# Fitting a minibinder to a GNAT acetyltransferase

An arginine sits on a loop at one side of this binding site, offering both a positive charge and a long side chain to lean against. Nearby lies a largely hydrophobic surface. The target is a GNAT family N-acetyltransferase from Nitrobacteraceae, and the binder is a helical, 94-residue miniprotein.

Target: MNEHFQALPIDHQDAIAAYPLVFMHDASITTQQWLRFVRRRSRGSSLQTGLIAIRDRRGVIHALFSYRVDSDLRVRKRLSISDLIVAHLPGSRIDDAVSSVVADVSAQHGCQIVTIERPFATPSARRTGCPTAEALLRRNRRVN

Starting binder: DNIEEFLLIVELVLKYAKKNPDKAEPAIAVFKWILQLFFAETDDEDEIERVFKEIKKLIKKYFDSPGDKEIAKKFFKALDKVLDEWKRRRRRRR

All structures and outcomes here come from computation, not experiment. Every substitution is in the binder, and each mutant is compared with the baseline, the best design so far.

## 1. Positions 41 and 89

Is predicted binding impaired by changing glutamate 41 to isoleucine and arginine 89 to glutamate?

Result: Not at all; it's enhanced, and both substitutions are kept. On helix 2, Glu41 lies near the target's Glu3, while on helix 4, Arg89 faces the target's Arg58. Both like-charge pairings disappear: Ile41 grazes the target loop from Leu89 to Ser92, and Glu89 forms a salt bridge with Arg58. Relieved repulsion is a plausible cause, though the credit can't be divided.

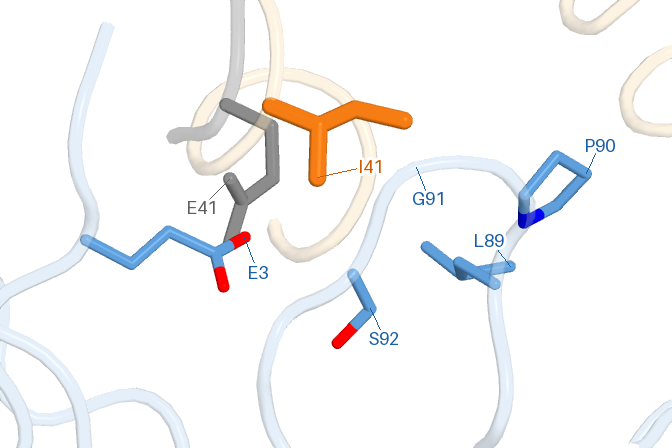
Glutamate 41 to isoleucine near target Glu3 and Leu89 to Ser92, with the old binder overlaid on the new pose (old side chain gray, new orange, target blue). Here and below, any dashes link polar atoms that lie close in one sampled model; only those that persist from model to model count as bonds in the text.

## 2. Position 8

True or false: changing leucine 8 to glutamate would beat the baseline in predicted binding.

Result: True, and Glu8 is carried forward. Neither residue at this helix 1 position touches the target consistently, so contacts don't explain the gain.

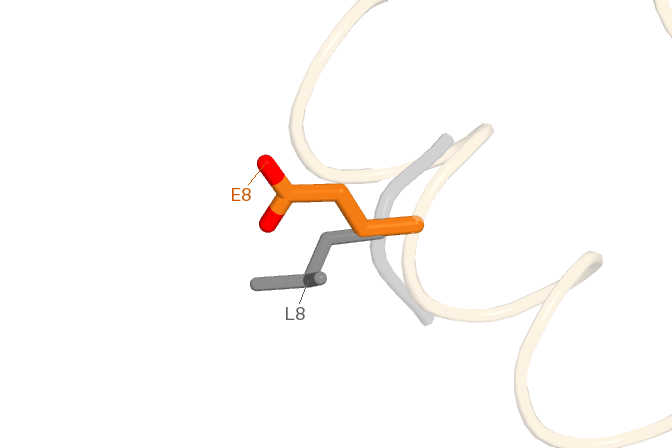
Leucine 8 to glutamate, with no target residue close enough to draw.

## 3. Position 5

Does changing glutamate 5 to leucine damage modelled binding?

Result: It does; binding suffers, and Glu5 stays. Both side chains rest against target Pro90 from helix 1, so the greasier one gains no new partner. Elsewhere, binder Tyr16 loses touch with target Cys130.

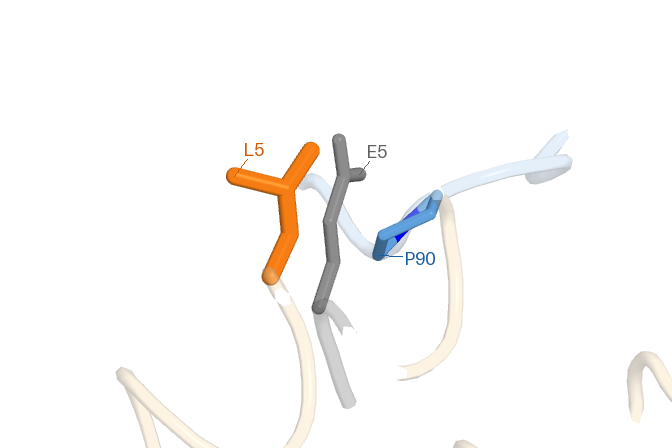
Glutamate 5 to leucine beside target Pro90.

## 4. Positions 12, 16 and 39

Does changing leucine 12 to glycine, tyrosine 16 to phenylalanine and phenylalanine 39 to isoleucine leave predicted affinity intact?

Result: No, it actually increases greatly, and all three are kept. On helix 1, Gly12 gives up most of leucine's contact with target Pro131 and Thr132, while Phe16 adds target Gly129 to Phe23 and Cys130. On helix 2, Ile39 settles against target Arg58, which phenylalanine only brushed, and binder Gln36 gains a hydrogen bond to that arginine. Removing bulk may let the helices sit closer, but no substitution is isolated here.

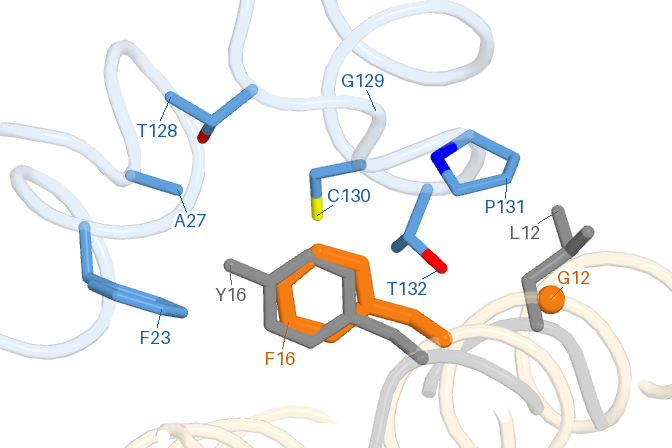
Tyrosine 16 to phenylalanine and leucine 12 to glycine near target Phe23 and Thr128 to Thr132.

## 5. Positions 29 and 33

Is computed binding impaired by changing alanine 29 to leucine and tryptophan 33 to tyrosine?

Result: No, it's roughly preserved, and the baseline stands. On helix 2, Leu29 makes fuller contact with target Pro20. Tyr33 reproduces tryptophan's contacts with target Pro20, Leu21, Met24 and Ala87, including the hydrogen bond to Ile61's backbone. An aromatic ring with a hydrogen bond donor seems to suit this patch.

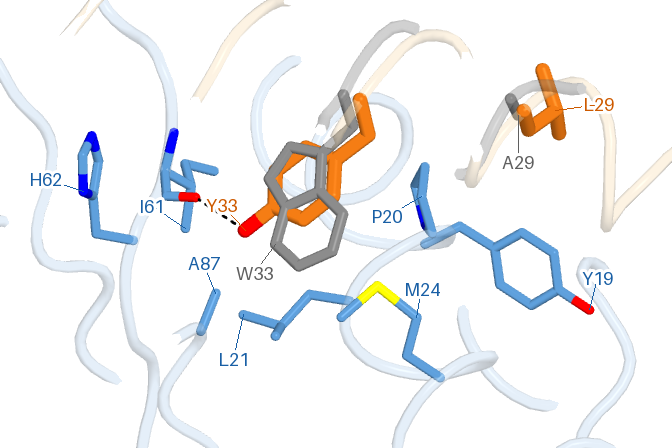
Tryptophan 33 to tyrosine and alanine 29 to leucine near target Pro20, Leu21, Met24, Ile61 and Ala87.

## 6. Positions 16, 20 and 40

True or false: changing phenylalanine 16 to lysine, asparagine 20 to glutamine and alanine 40 to histidine would outperform the baseline.

Result: False; the mutant is predicted to underperform and is dropped. Lys16 loses the ring's contacts with target Phe23, Gly129 and Cys130. Loop position 20 makes no lasting contact either way. His40 reaches target Phe5 and His62 as well as Asp56, but binder Gln36 loses its hydrogen bond to target Arg58. The missing ring and crowding at 40 are both suspects.

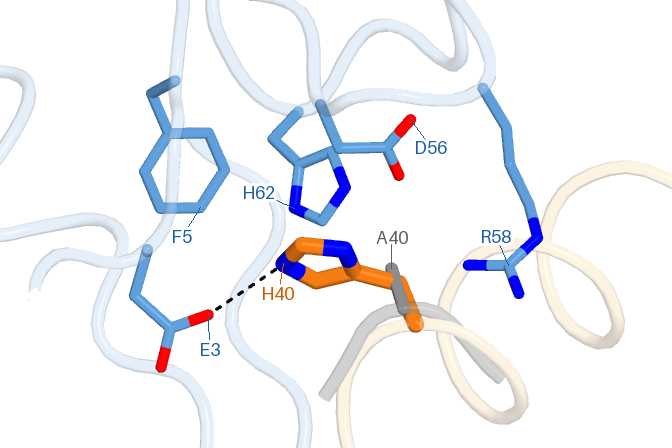
Alanine 40 to histidine near target Phe5, Asp56, Arg58 and His62.

## 7. Positions 37 and 38

Does changing leucine 37 to phenylalanine and phenylalanine 38 to tyrosine damage predicted binding?

Result: It does, severely, and neither is kept. Phe37 retains leucine's contacts with target His62 and Leu89 and adds Ser92, while Tyr38 loses a faint touch on Leu89. Binder Phe6 also parts from Leu89, and Gln36 from target Arg58 and Val60. The extra bulk on helix 2 may unseat its neighbours.

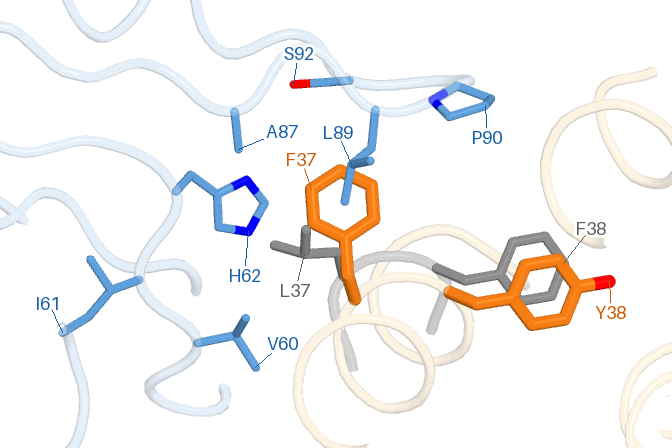
Leucine 37 to phenylalanine and phenylalanine 38 to tyrosine near target Val60, His62, Leu89 and Ser92.

## 8. Position 40

Does changing alanine 40 to serine leave computed affinity intact?

Result: No, it actually rises, and Ser40 joins the baseline. Alanine merely rests against target Asp56, whereas serine hydrogen-bonds to both Asp56 and Arg58. The backbone of binder Gln36 also bonds to Arg58. A hydroxyl appears to satisfy this polar corner while taking little room.

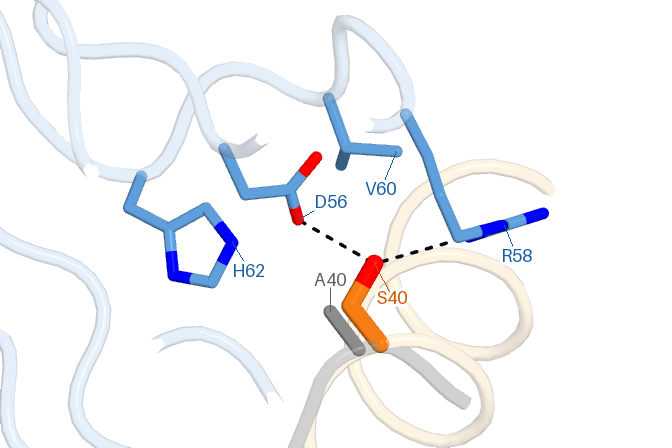
Alanine 40 to serine beside target Asp56 and Arg58.

## 9. Position 30

Is predicted binding impaired by changing valine 30 to alanine?

Result: No, it's preserved, and Val30 stays. From helix 2, valine touches target Pro20 and Phe23, while alanine touches Phe23 and Met24. Either small hydrophobic residue seems adequate.

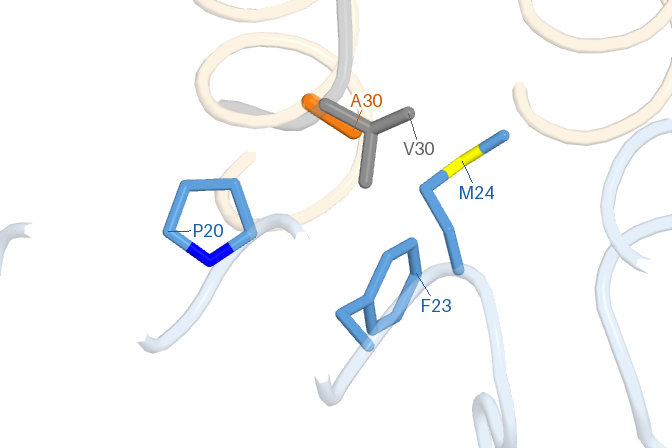
Valine 30 to alanine near target Pro20, Phe23 and Met24.

## 10. Position 27

True or false: changing alanine 27 to leucine would beat the baseline in modelled binding.

Result: False; the two would tie, so alanine remains. Leucine leans from helix 2 onto target Phe23, which alanine only skims. Binder Phe16 loses that same ring, perhaps cancelling any benefit.

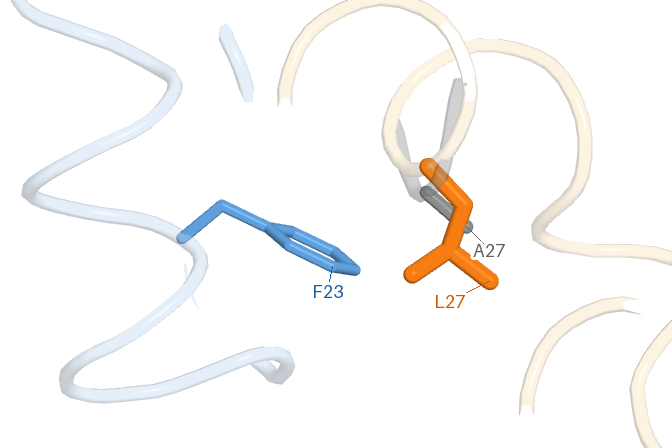
Alanine 27 to leucine beside target Phe23.

## 11. Position 36

Does changing glutamine 36 to aspartate damage predicted binding?

Result: It doesn't; binding is stable, and Gln36 stays. Aspartate turns the side-chain hydrogen bond with target Arg58 into a salt bridge, retaining the backbone bond and the contact with target Val60. With binder Glu89 already paired to Arg58, another negative charge may add little.

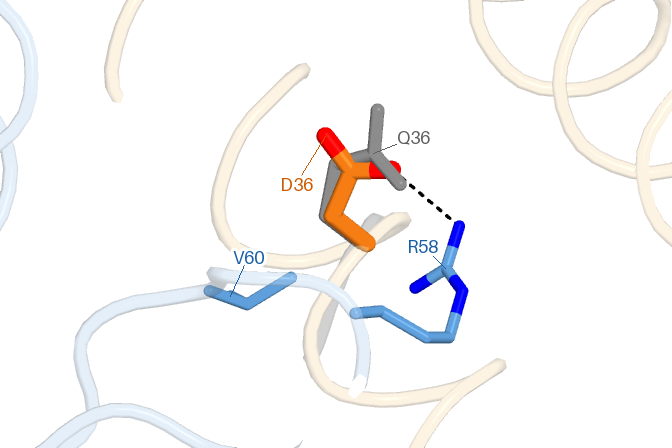
Glutamine 36 to aspartate beside target Arg58 and Val60.

## 12. Position 43

Does changing aspartate 43 to alanine leave predicted affinity intact?

Result: Yes, it's intact, and the baseline is unchanged. Asp43, in a loop, touches target Met1 and hydrogen-bonds to its backbone; alanine only grazes target Asn2. Chain ends are often mobile, which could make that bond dispensable.

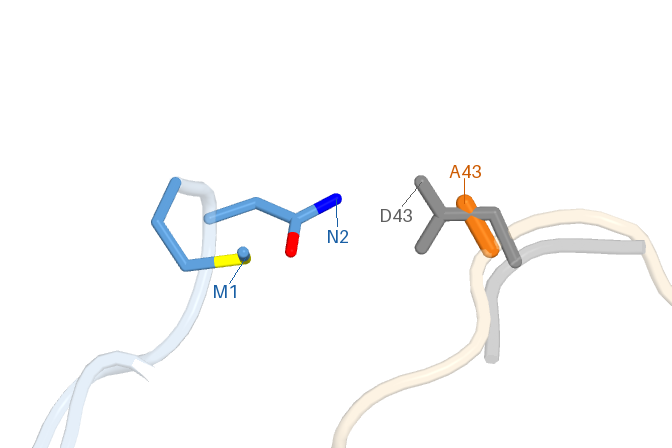
Aspartate 43 to alanine near target Met1 and Asn2.

## 13. Position 27

Is computed binding impaired by changing alanine 27 to serine?

Result: No, it's preserved, and alanine again remains. Both residues just skim target Phe23. With leucine also tying, this position looks tolerant in size and polarity.

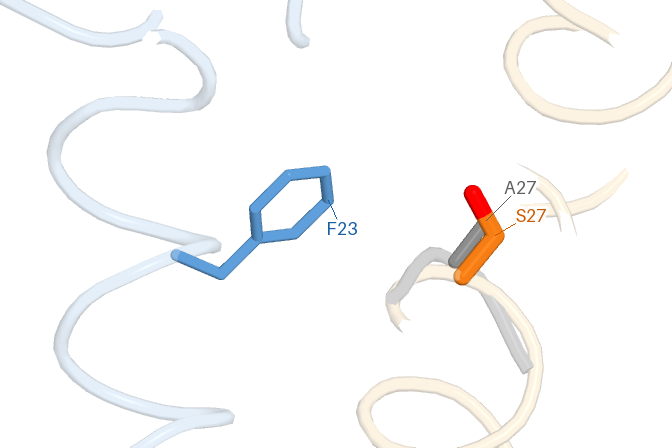
Alanine 27 to serine beside target Phe23.

## 14. Position 40

True or false: changing serine 40 to asparagine would outperform the baseline.

Result: False; it's predicted to underperform badly, so Ser40 stays. Asparagine still hydrogen-bonds to target Asp56 and Arg58, and also presses against both. However, binder Gln36 loses its bonds to Arg58, and binder Glu5 loses a salt bridge that it makes in the baseline with target Arg139. The amide is probably too big for this corner, consistent with the histidine mutant.

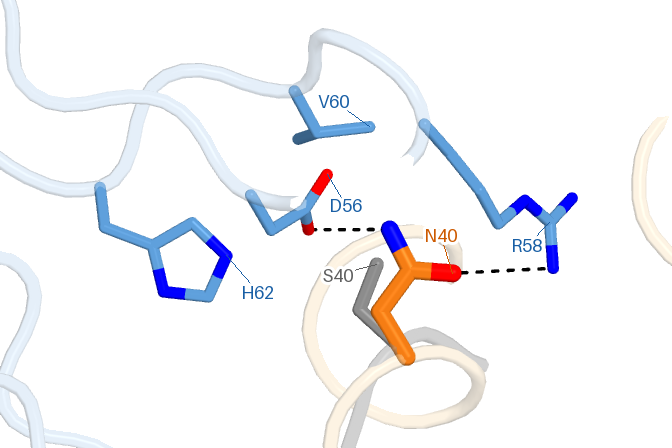
Serine 40 to asparagine beside target Asp56 and Arg58.

## 15. Position 16

Does changing phenylalanine 16 back to tyrosine damage modelled binding?

Result: It doesn't; binding is stable, and Phe16 stays. Tyrosine keeps target Phe23 but lets go of target Ala27, Gly129 and Cys130. Ring-to-ring contact may be what counts, and the tie suggests that mutant 4 owes its gain to more than Phe16.

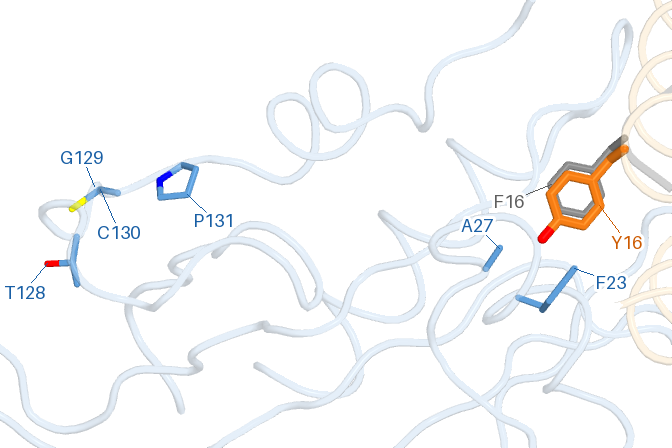
Phenylalanine 16 to tyrosine near target Phe23, Ala27, Gly129 and Cys130.

## 16. Positions 5, 23 and 41

Does changing glutamate 5 to aspartate, lysine 23 to valine and isoleucine 41 to leucine leave predicted affinity intact?

Result: No, it drops sharply, and none is kept. The shorter Asp5 loses the salt bridge to target Arg139 and most contact with Pro90. Val23, in a loop, still touches target Phe23 but lacks lysine's hydrogen bond to the backbone of target Ala27. Leu41 spreads from target Leu89 to His62 and Ser92, while binder Phe6 and Ile9 lose target Leu89 and Thr132, respectively. The lost polar links may matter, but the blame can't be assigned.

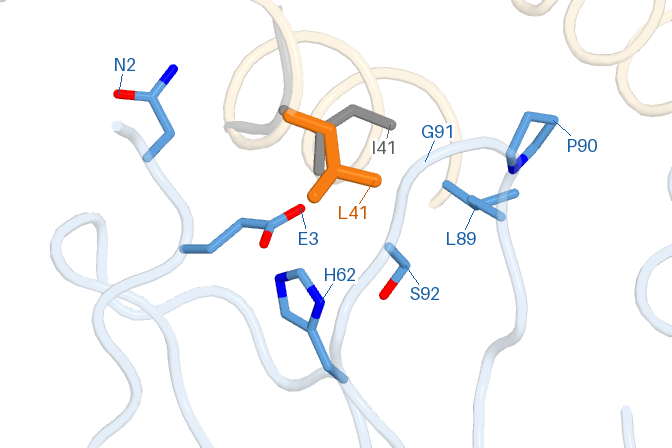
Isoleucine 41 to leucine near target His62, Leu89 and Ser92.

## 17. Positions 2, 16 and 81

Is predicted binding impaired by changing asparagine 2 to tyrosine, phenylalanine 16 to tyrosine and lysine 81 to glutamate?

Result: Yes, it's impaired, and the baseline holds. Tyr2 touches target Pro90 just as asparagine does, Tyr16 again keeps only target Phe23, and position 81 on helix 4 stays clear of the target. Binder Phe6 loses target Leu89. Since Tyr16 alone ties, suspicion falls on the other substitutions or the combination.

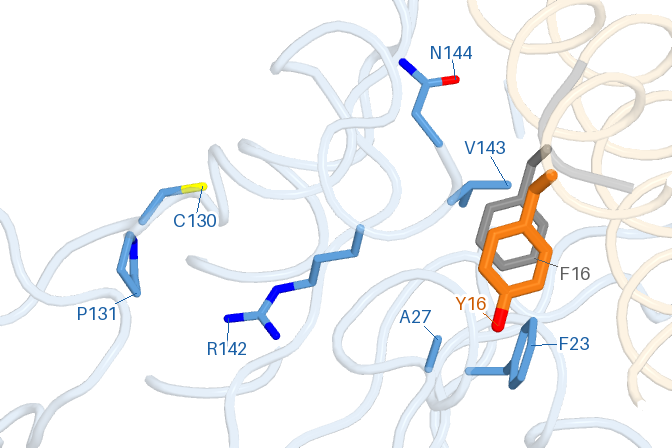
Phenylalanine 16 to tyrosine near target Phe23, Ala27 and Cys130.

## What this target wants

The best design is mutant 8, predicted to bind far better than the start. It carries Glu8, Gly12, Phe16, Ile39, Ser40, Ile41 and Glu89.

Final binder: DNIEEFLEIVEGVLKFAKKNPDKAEPAIAVFKWILQLFISITDDEDEIERVFKEIKKLIKKYFDSPGDKEIAKKFFKALDKVLDEWKRERRRRR

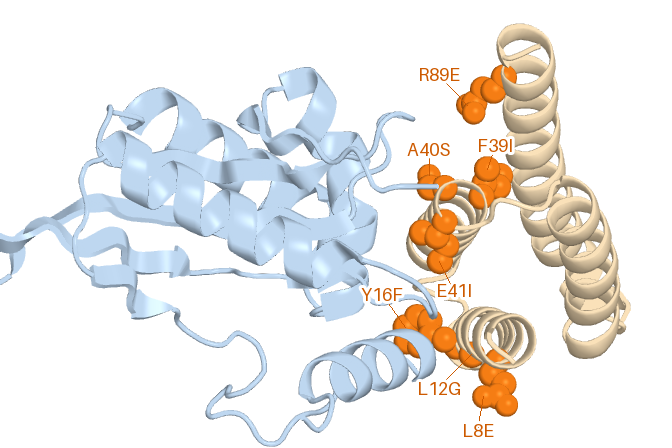
The final complex, with the target pale blue, the binder pale orange and changed side chains as orange spheres.

Around target Arg58, the predictions favor a small hydroxyl at binder position 40, glutamine or aspartate at 36, and the set of Ile39, Ile41 and Glu89. Across the target's hydrophobic surface, they favor aromatics at binder positions 16 and 33, with Leu37 against target Val60, His62 and Leu89. Binder Glu5 and Lys23 supply polar links worth keeping, and Ile9 and Val13 meet target Thr132. Binder positions 27, 30 and 43 tolerate the changes tried.

The predictions argue against like charges facing target Arg58 or Glu3, residues larger than serine at binder position 40, leucine at 5, and bulking up 37 and 38 together. Additional contacts are not enough if neighbouring residues lose theirs.